# Mutating a nanobody against a Rhodospirillales DUF2325 domain-containing protein

Target sequence: MQPPLDSFAATGPDLSGRLILYVGGRHQHVSHLRRIVEAHNGAFVHHDGGVEQSLSKLSAQLERADAVLFPVGCVSHAAQDRVKSLCRRLDKPFRPLRSTGIAAIIAALDSVTARTSSAI

Starting nanobody, numbered sequentially along its chain: QVQLQESGGGLVQAGGSLRLSCAASGFTSSIIRIGWYRQAPGKEREFVAAILWSGSPNYADSVKGRFTISRDNAKNTVYLQMNSLKPEDTAVYYCAADVYIDDDLNAYWGQGTQVTVSS

Predicted complex (target, then binder):
Amino acid sequence: MQPPLDSFAATGPDLSGRLILYVGGRHQHVSHLRRIVEAHNGAFVHHDGGVEQSLSKLSAQLERADAVLFPVGCVSHAAQDRVKSLCRRLDKPFRPLRSTGIAAIIAALDSVTARTSSAI
Amino acid sequence: QVQLQESGGGLVQAGGSLRLSCAASGFTSSIIRIGWYRQAPGKEREFVAAILWSGSPNYADSVKGRFTISRDNAKNTVYLQMNSLKPEDTAVYYCAADVYIDDDLNAYWGQGTQVTVSS
């Protein structure tokens, strides 16, 4: 069943082909996030935060990612600290998600695109 | 399984232009995104520009307005037009293809092409 969320999608940012990496989270939230990112013209990749996938794979994904989304409270402190450290070293925007509601996701995606200069 | 061949690098004076090419071969139907990255001596490799196979481009702030990424669907080739070049654009430029394999996103990298911008 396709959700009728066009009103929020119409107000969200154009991701312009940005690769959004989502680290951690519950499996059922991944499909929801993917749909939203793809509806805003982005590419989506998920890493489980080290449960089954290697941290070296995470580092390689981070190099290519334009921004990282991270669910607050849904991943271990060790995984969170490692992701933050890698993002800081690679100068990647890191955006926590407090919920998987559409407004929170749109706000996080807006903050990713807000770093785009329009003046020069 | 995907091979990338960069070309078009070279030496150019500040304010000049270069056009880089990234030709993809092999399993090209699985490519979702091709990007350009650059690495100056002693620095981390940094993002420059990328384009979705659907044609949507994305740029780093430092190159926006000066660089244009585009693609030629018939040739499986992505171009980076670099205008108004500055000495700080001096780097080895790499293309990378983002490819889905068994629901995993993997990258294939080219060998790199040198761009040198003299003052």

All structures and binding outcomes here were computed rather than measured.

## 1. L52V and S56R

When L52V and S56R were introduced into CDR2, predicted binding weakened. Binder L52 had rested against target G17 and N41, while S56 touched target S16 and hydrogen-bonded to target N41. The variant could not be placed reliably. Valine may have been too short or arginine too bulky, and the starting design remained the template, the best design so far.

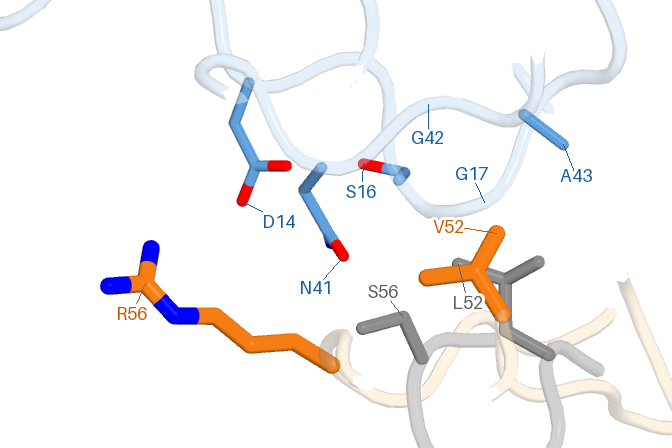
L52V and S56R, with old side chains gray, new ones orange, and target D14, S16, G17, N41, G42 and A43 blue. Dashes in these pictures mark polar contacts in a single prediction; some don't hold up in repeat predictions, and the text doesn't count them.

## 2. P57A

The binder with P57A was predicted to outbind the template. This CDR2 position only grazed target S16 before and after, so contacts did not explain the gain. Proline restricts the backbone, and removing it may have let neighbouring residues settle more comfortably. P57A was carried forward.

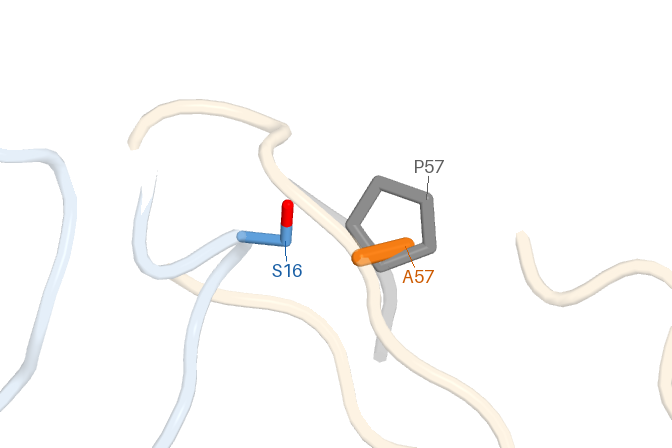
P57A beside target S16.

## 3. D104N and L105R

Applied to the template, D104N and L105R strongly disfavored modelled binding. In CDR3, D104 had formed a salt bridge with target K57, and L105 had nestled against target L19 and V45. No dependable complex emerged, and both mutations were dropped. Neutralizing the aspartate or pushing a charge into that hydrophobic patch could each have been costly.

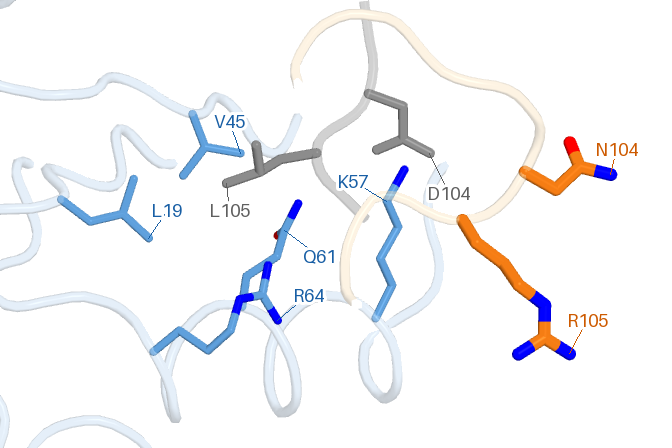
D104N and L105R laid onto the template's pose, near target L19, V45, K57, Q61 and R64.

## 4. R33G and D98E

R33G with D98E was predicted to bind far more loosely than the template, which was kept. In CDR1, R33 had hydrogen-bonded to the target G17 backbone, lain against target L19 and paired with target D66. Glycine has no side chain to do any of this. D98E in CDR3 kept the charge that paired with target R64 but lengthened its reach. The variant's placement was uncertain, and the two effects could not be separated.

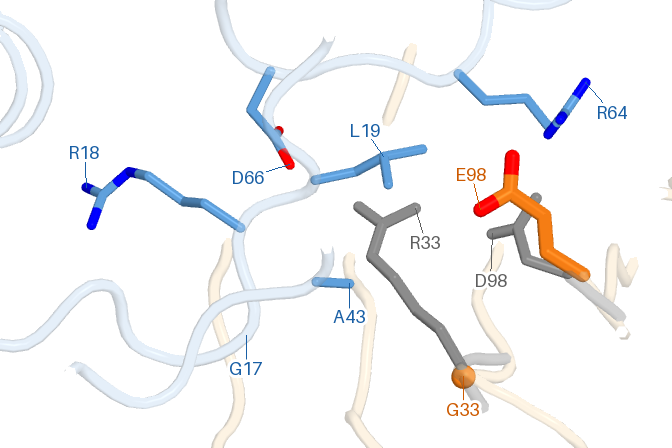
R33G and D98E laid onto the template's pose, near target G17, L19, R64 and D66.

## 5. Y100V and A107W

The variant with Y100V and A107W engaged the target much less strongly in the prediction and was discarded. In CDR3, Y100 had hydrogen-bonded to target R34, and A107 had sat against target R64. Valine cannot make that hydrogen bond, and tryptophan may have crowded the arginine, though no trustworthy structure was available to show it.

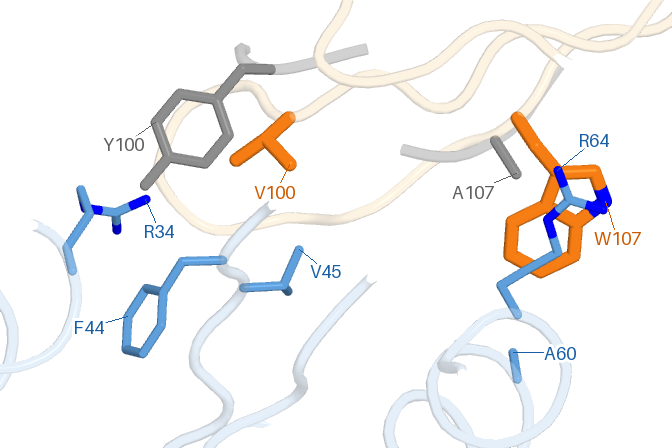
Y100V and A107W near target R34, F44, V45, A60 and R64.

## 6. S54N and S56G

Together, S54N and S56G strengthened the predicted interaction. In CDR2, position 54 had no lasting contact either way, while position 56 traded packing against target S16 for light touches on target S16, G17 and N41. Elsewhere, binder E44 gained a salt bridge to target R89, and binder Y100 packed against target R34. Glycine's flexibility may have eased the loop's fit, although neither mutation was tested alone. Both joined the template.

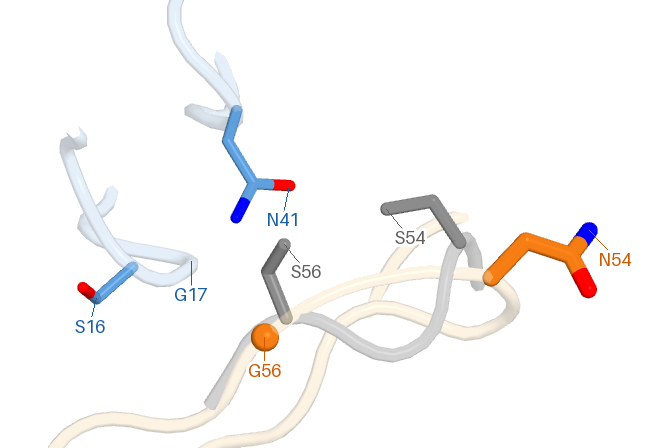
S54N and S56G with target S16, G17 and N41.

## 7. G56A and D103G

When G56A and D103G were introduced, computed binding weakened. Binder A56 met target N41, and G103 in CDR3 made backbone hydrogen bonds to target Q53 and Q61, where aspartate had made no steady contact. However, the binder shifted. Its framework salt bridges, E44 to target R89 and R45 to target E63, broke, and its R33 approached the like-charged target R64. These costs may have outweighed the gains, and the template stood.

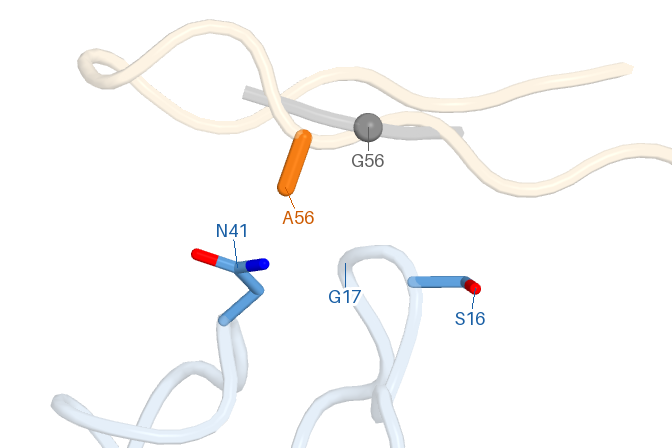
G56A with target S16, G17 and N41.

## 8. G56N and D104H

The binder with G56N and D104H was predicted to underperform the template by a wide margin and was set aside. It found no convincing pose. Histidine, mostly neutral, would poorly replace the aspartate that paired with target K57, and asparagine added bulk where glycine had just brushed target S16, G17 and N41.

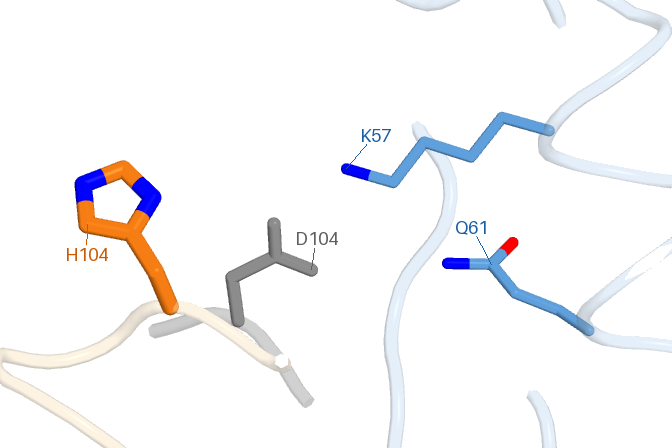
D104H laid onto the template's pose, near target K57 and Q61.

## 9. G56S and D104E

Applied to the template, G56S and D104E sharply disfavored predicted binding, and neither was kept. Serine restored the original CDR2 residue and glutamate preserved the negative charge, yet the complex could not be modelled with confidence. The salt bridge to target K57 may have depended on side-chain length as well as charge, though G56S could also have contributed.

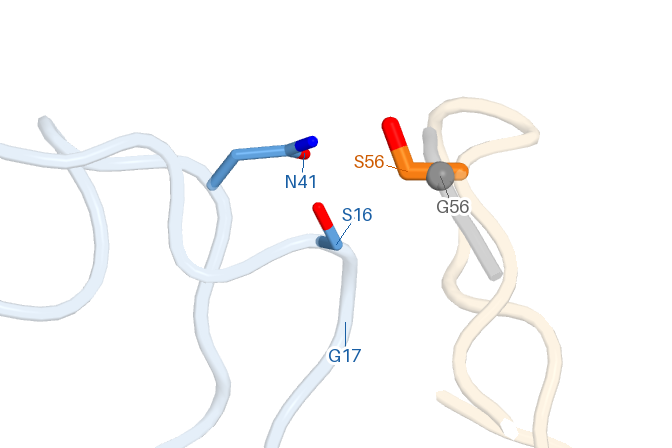
G56S laid onto the template's pose, near target S16, G17 and N41.

## 10. A107V

A107V alone gave much looser predicted binding, so the template was unchanged. Valine still lay against target R64, but both framework salt bridges disappeared, binder R33 neared target R64, and binder Y100 moved its packing from target R34 to V45. In this template, even two extra methyl groups seemed enough to disturb distant contacts.

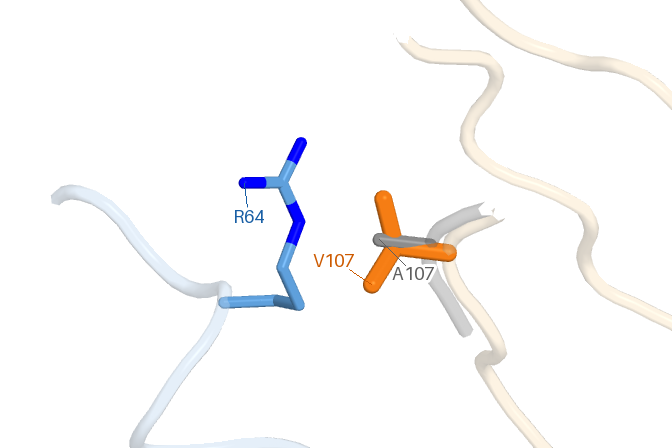
A107V beside target R64, with the old binder laid onto the new pose.

## 11. T28I, G56S, A57P and I101R

The variant with T28I, G56S, A57P and I101R engaged the target less strongly in the model and was dropped. Positions 28 in CDR1 and 101 in CDR3 made no stable contact before or after. Binder S56 hydrogen-bonded to target N41, but the pose shifted, losing both framework salt bridges and the backbone hydrogen bond between binder N58 and target S16. Restoring proline plausibly contributed, since its removal alone had helped.

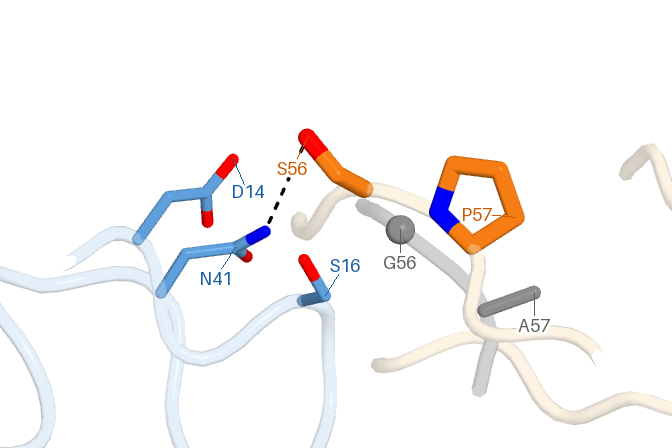
G56S and A57P near target D14, S16 and N41.

## 12. A57S and A107E

The effect of A57S with A107E was a greatly weakened predicted interaction, and the template was retained. Binder A57 had scarcely reached target S16, whereas A107 had packed against target R64. Glutamate might look like a natural partner for that arginine, but no reliable pose formed. A salt bridge needs room and suitable geometry, which this position may have lacked.

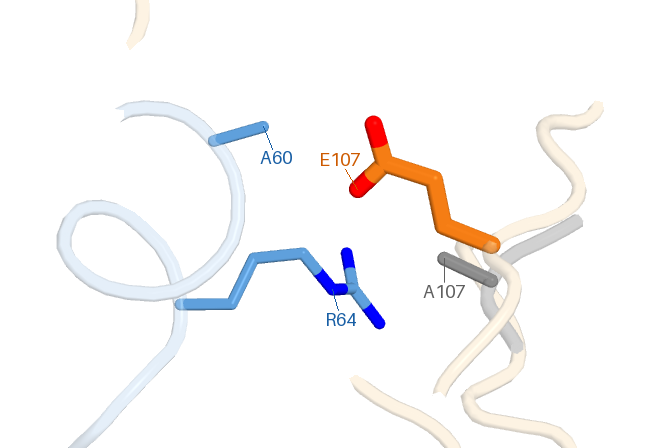
A107E near target A60 and R64.

## 13. I32Y and D104E

With I32Y and D104E introduced, predicted binding weakened. In CDR1, isoleucine had only skimmed target A43, whereas tyrosine packed against it and hydrogen-bonded to its backbone. But E104 lost the salt bridge to target K57, and the shifted binder gave up L52's packing against target N41 and N58's backbone bond to target S16. The new contacts apparently did not repay those losses, and neither mutation was kept.

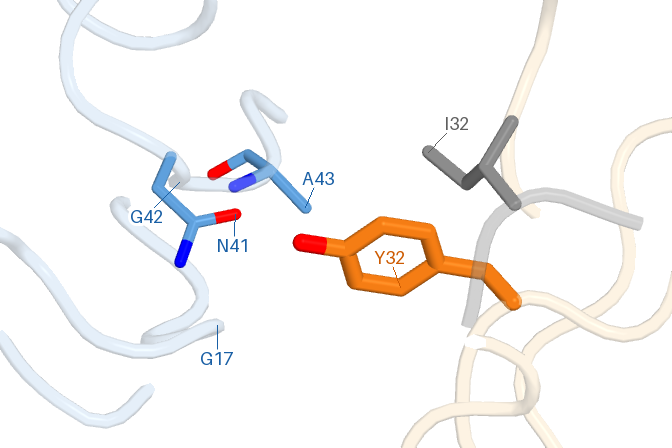
I32Y with target G17, N41, G42 and A43.

## 14. R33H, N58W, D103G and A107Y

The binder with R33H, N58W, D103G and A107Y fell far short of the template in predicted binding and was discarded. It had no credible placement. Histidine probably could not reproduce arginine's salt bridge to target D66. Large rings also replaced binder N58, which had lain against target S16 and R18, and binder A107, beside target R64. Only D103 had no steady contact to lose.

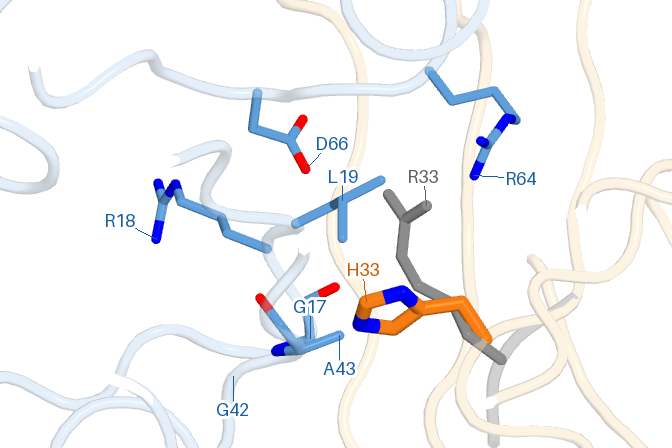
R33H laid onto the template's pose, near target G17, L19, R64 and D66.

## 15. D98T and A107Y

Applied to the template, D98T and A107Y heavily disfavored computed binding and were not retained. Both CDR3 positions had contacted target R64, D98 through a salt bridge and A107 through packing. Threonine removed the charge, and tyrosine may have obstructed the arginine, but the pose was too uncertain to tell.

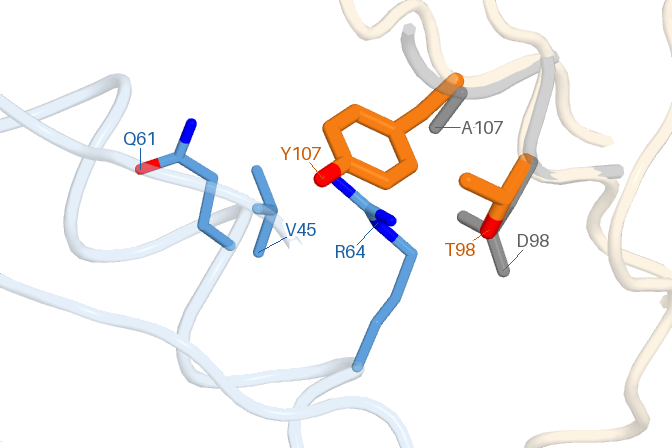
D98T and A107Y laid onto the template's pose, near target V45, Q61 and R64.

## 16. L52I and G56A

L52I with G56A was predicted to bind more tightly than the template. Isoleucine kept leucine's contacts with target G17 and N41 and added target G42, while alanine turned glycine's light touches into packing against target S16 and N41. The pose shifted: binder R33 moved its hydrogen bond from the backbone of target G17 to that of target R64, binder Y37 bonded to the same arginine, and both framework salt bridges broke.

Variant 7 had shown similar rearrangements with the opposite outcome, so a closer CDR2 fit may have made the difference. Both mutations were carried forward.

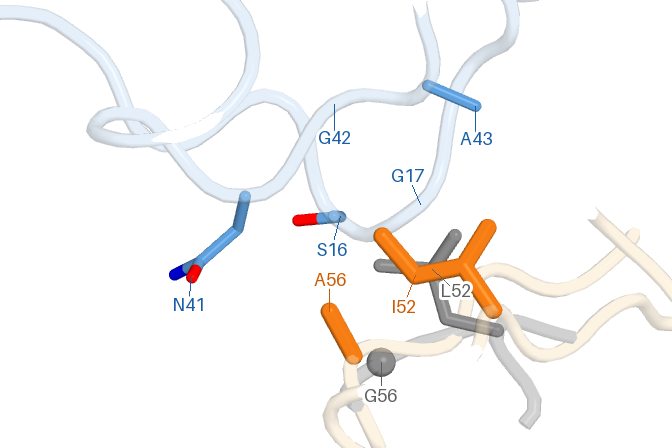
L52I and G56A with target S16, G17, N41, G42 and A43.

## 17. Y100D, I101R, D103G and A107V

The variant with Y100D, I101R, D103G and A107V engaged the target more strongly in the prediction and became the template. In CDR3, D100 still touched target V45 but lacked tyrosine's hydrogen bond to the target H46 backbone. Position 101 still had no steady partner, position 103 switched its backbone hydrogen bond from target Q53 to Q61, and position 107 stayed against target R64.

These contacts did not explain the gain. A107V had been harmful alone, so either the shifted template or the accompanying mutations may have accommodated it.

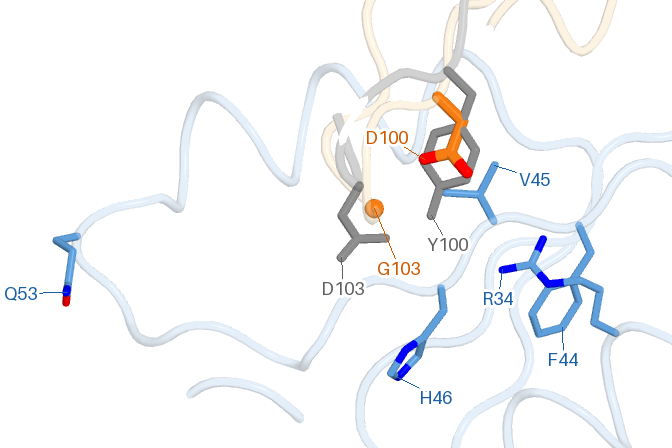
Y100D and D103G near target R34, F44, V45, H46 and Q53.

## 18. R33H, I52Q, D100M and L105N

Together, R33H, I52Q, D100M and L105N severely weakened the predicted interaction, and none was kept. No clear pose emerged. Histidine replaced the arginine paired with target D66, and methionine replaced the aspartate beside target V45. Polar amides also took the places of binder I52, against target G17, N41 and G42, and binder L105, against target L19, V45 and Q61. Several anchors were probably lost at once.

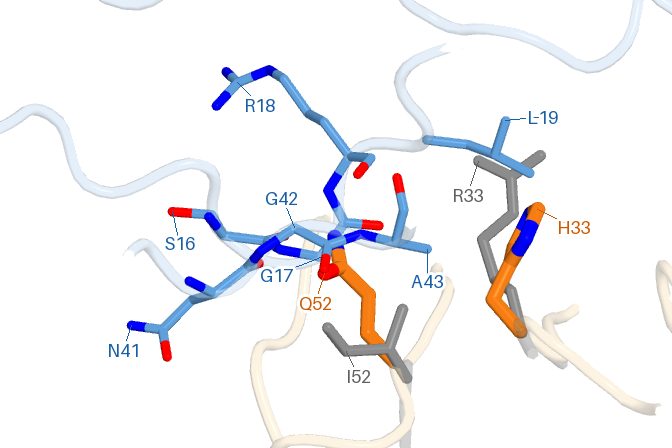
R33H and I52Q laid onto the template's pose, near target G17, L19, N41 and G42.

## What the predictions favored

The best design was variant 17, predicted to bind far better than the start. It carried L52I, S54N, S56A, P57A, Y100D, I101R, D103G and A107V.

Final sequence: QVQLQESGGGLVQAGGSLRLSCAASGFTSSIIRIGWYRQAPGKEREFVAAIIWNGAANYADSVKGRFTISRDNAKNTVYLQMNSLKPEDTAVYYCAADVDRDGDLNVYWGQGTQVTVSS

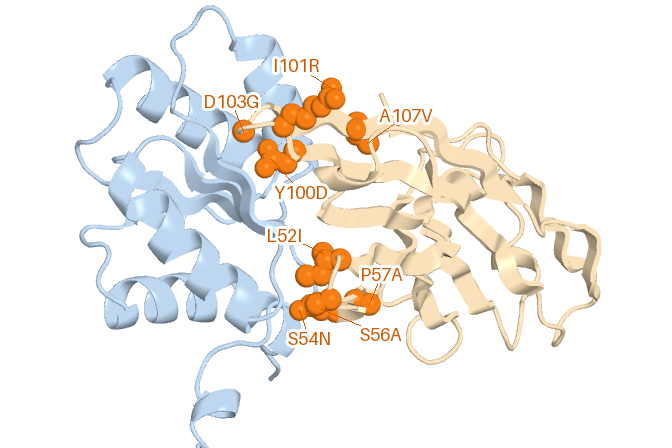
The final complex, with the target pale blue, the binder pale orange and side chains that differ from the start as orange spheres.

The predictions favored three charge pairs: binder R33 with target D66, binder D98 with target R64, and binder D104 with target K57. They also favored hydrophobic L105 against target L19 and V45. Every variant altering these binder residues fared worse, although each carried more than one mutation. The framework salt bridges, by contrast, were dispensable.

In CDR2, the preferred combination was isoleucine at 52 against target G17, N41 and G42, a small residue at 56, and alanine rather than proline at 57. Binder N54 ended up hydrogen-bonded to target N41, and binder N58 to the target S16 backbone.

The predictions argued against polar replacements at binder positions 52 and 105, against neutralizing or lengthening the aspartates at 98 and 104, and against aromatic or acidic residues at 107. That position suited a small nonpolar side chain against target R64, with valine tolerated only alongside other changes.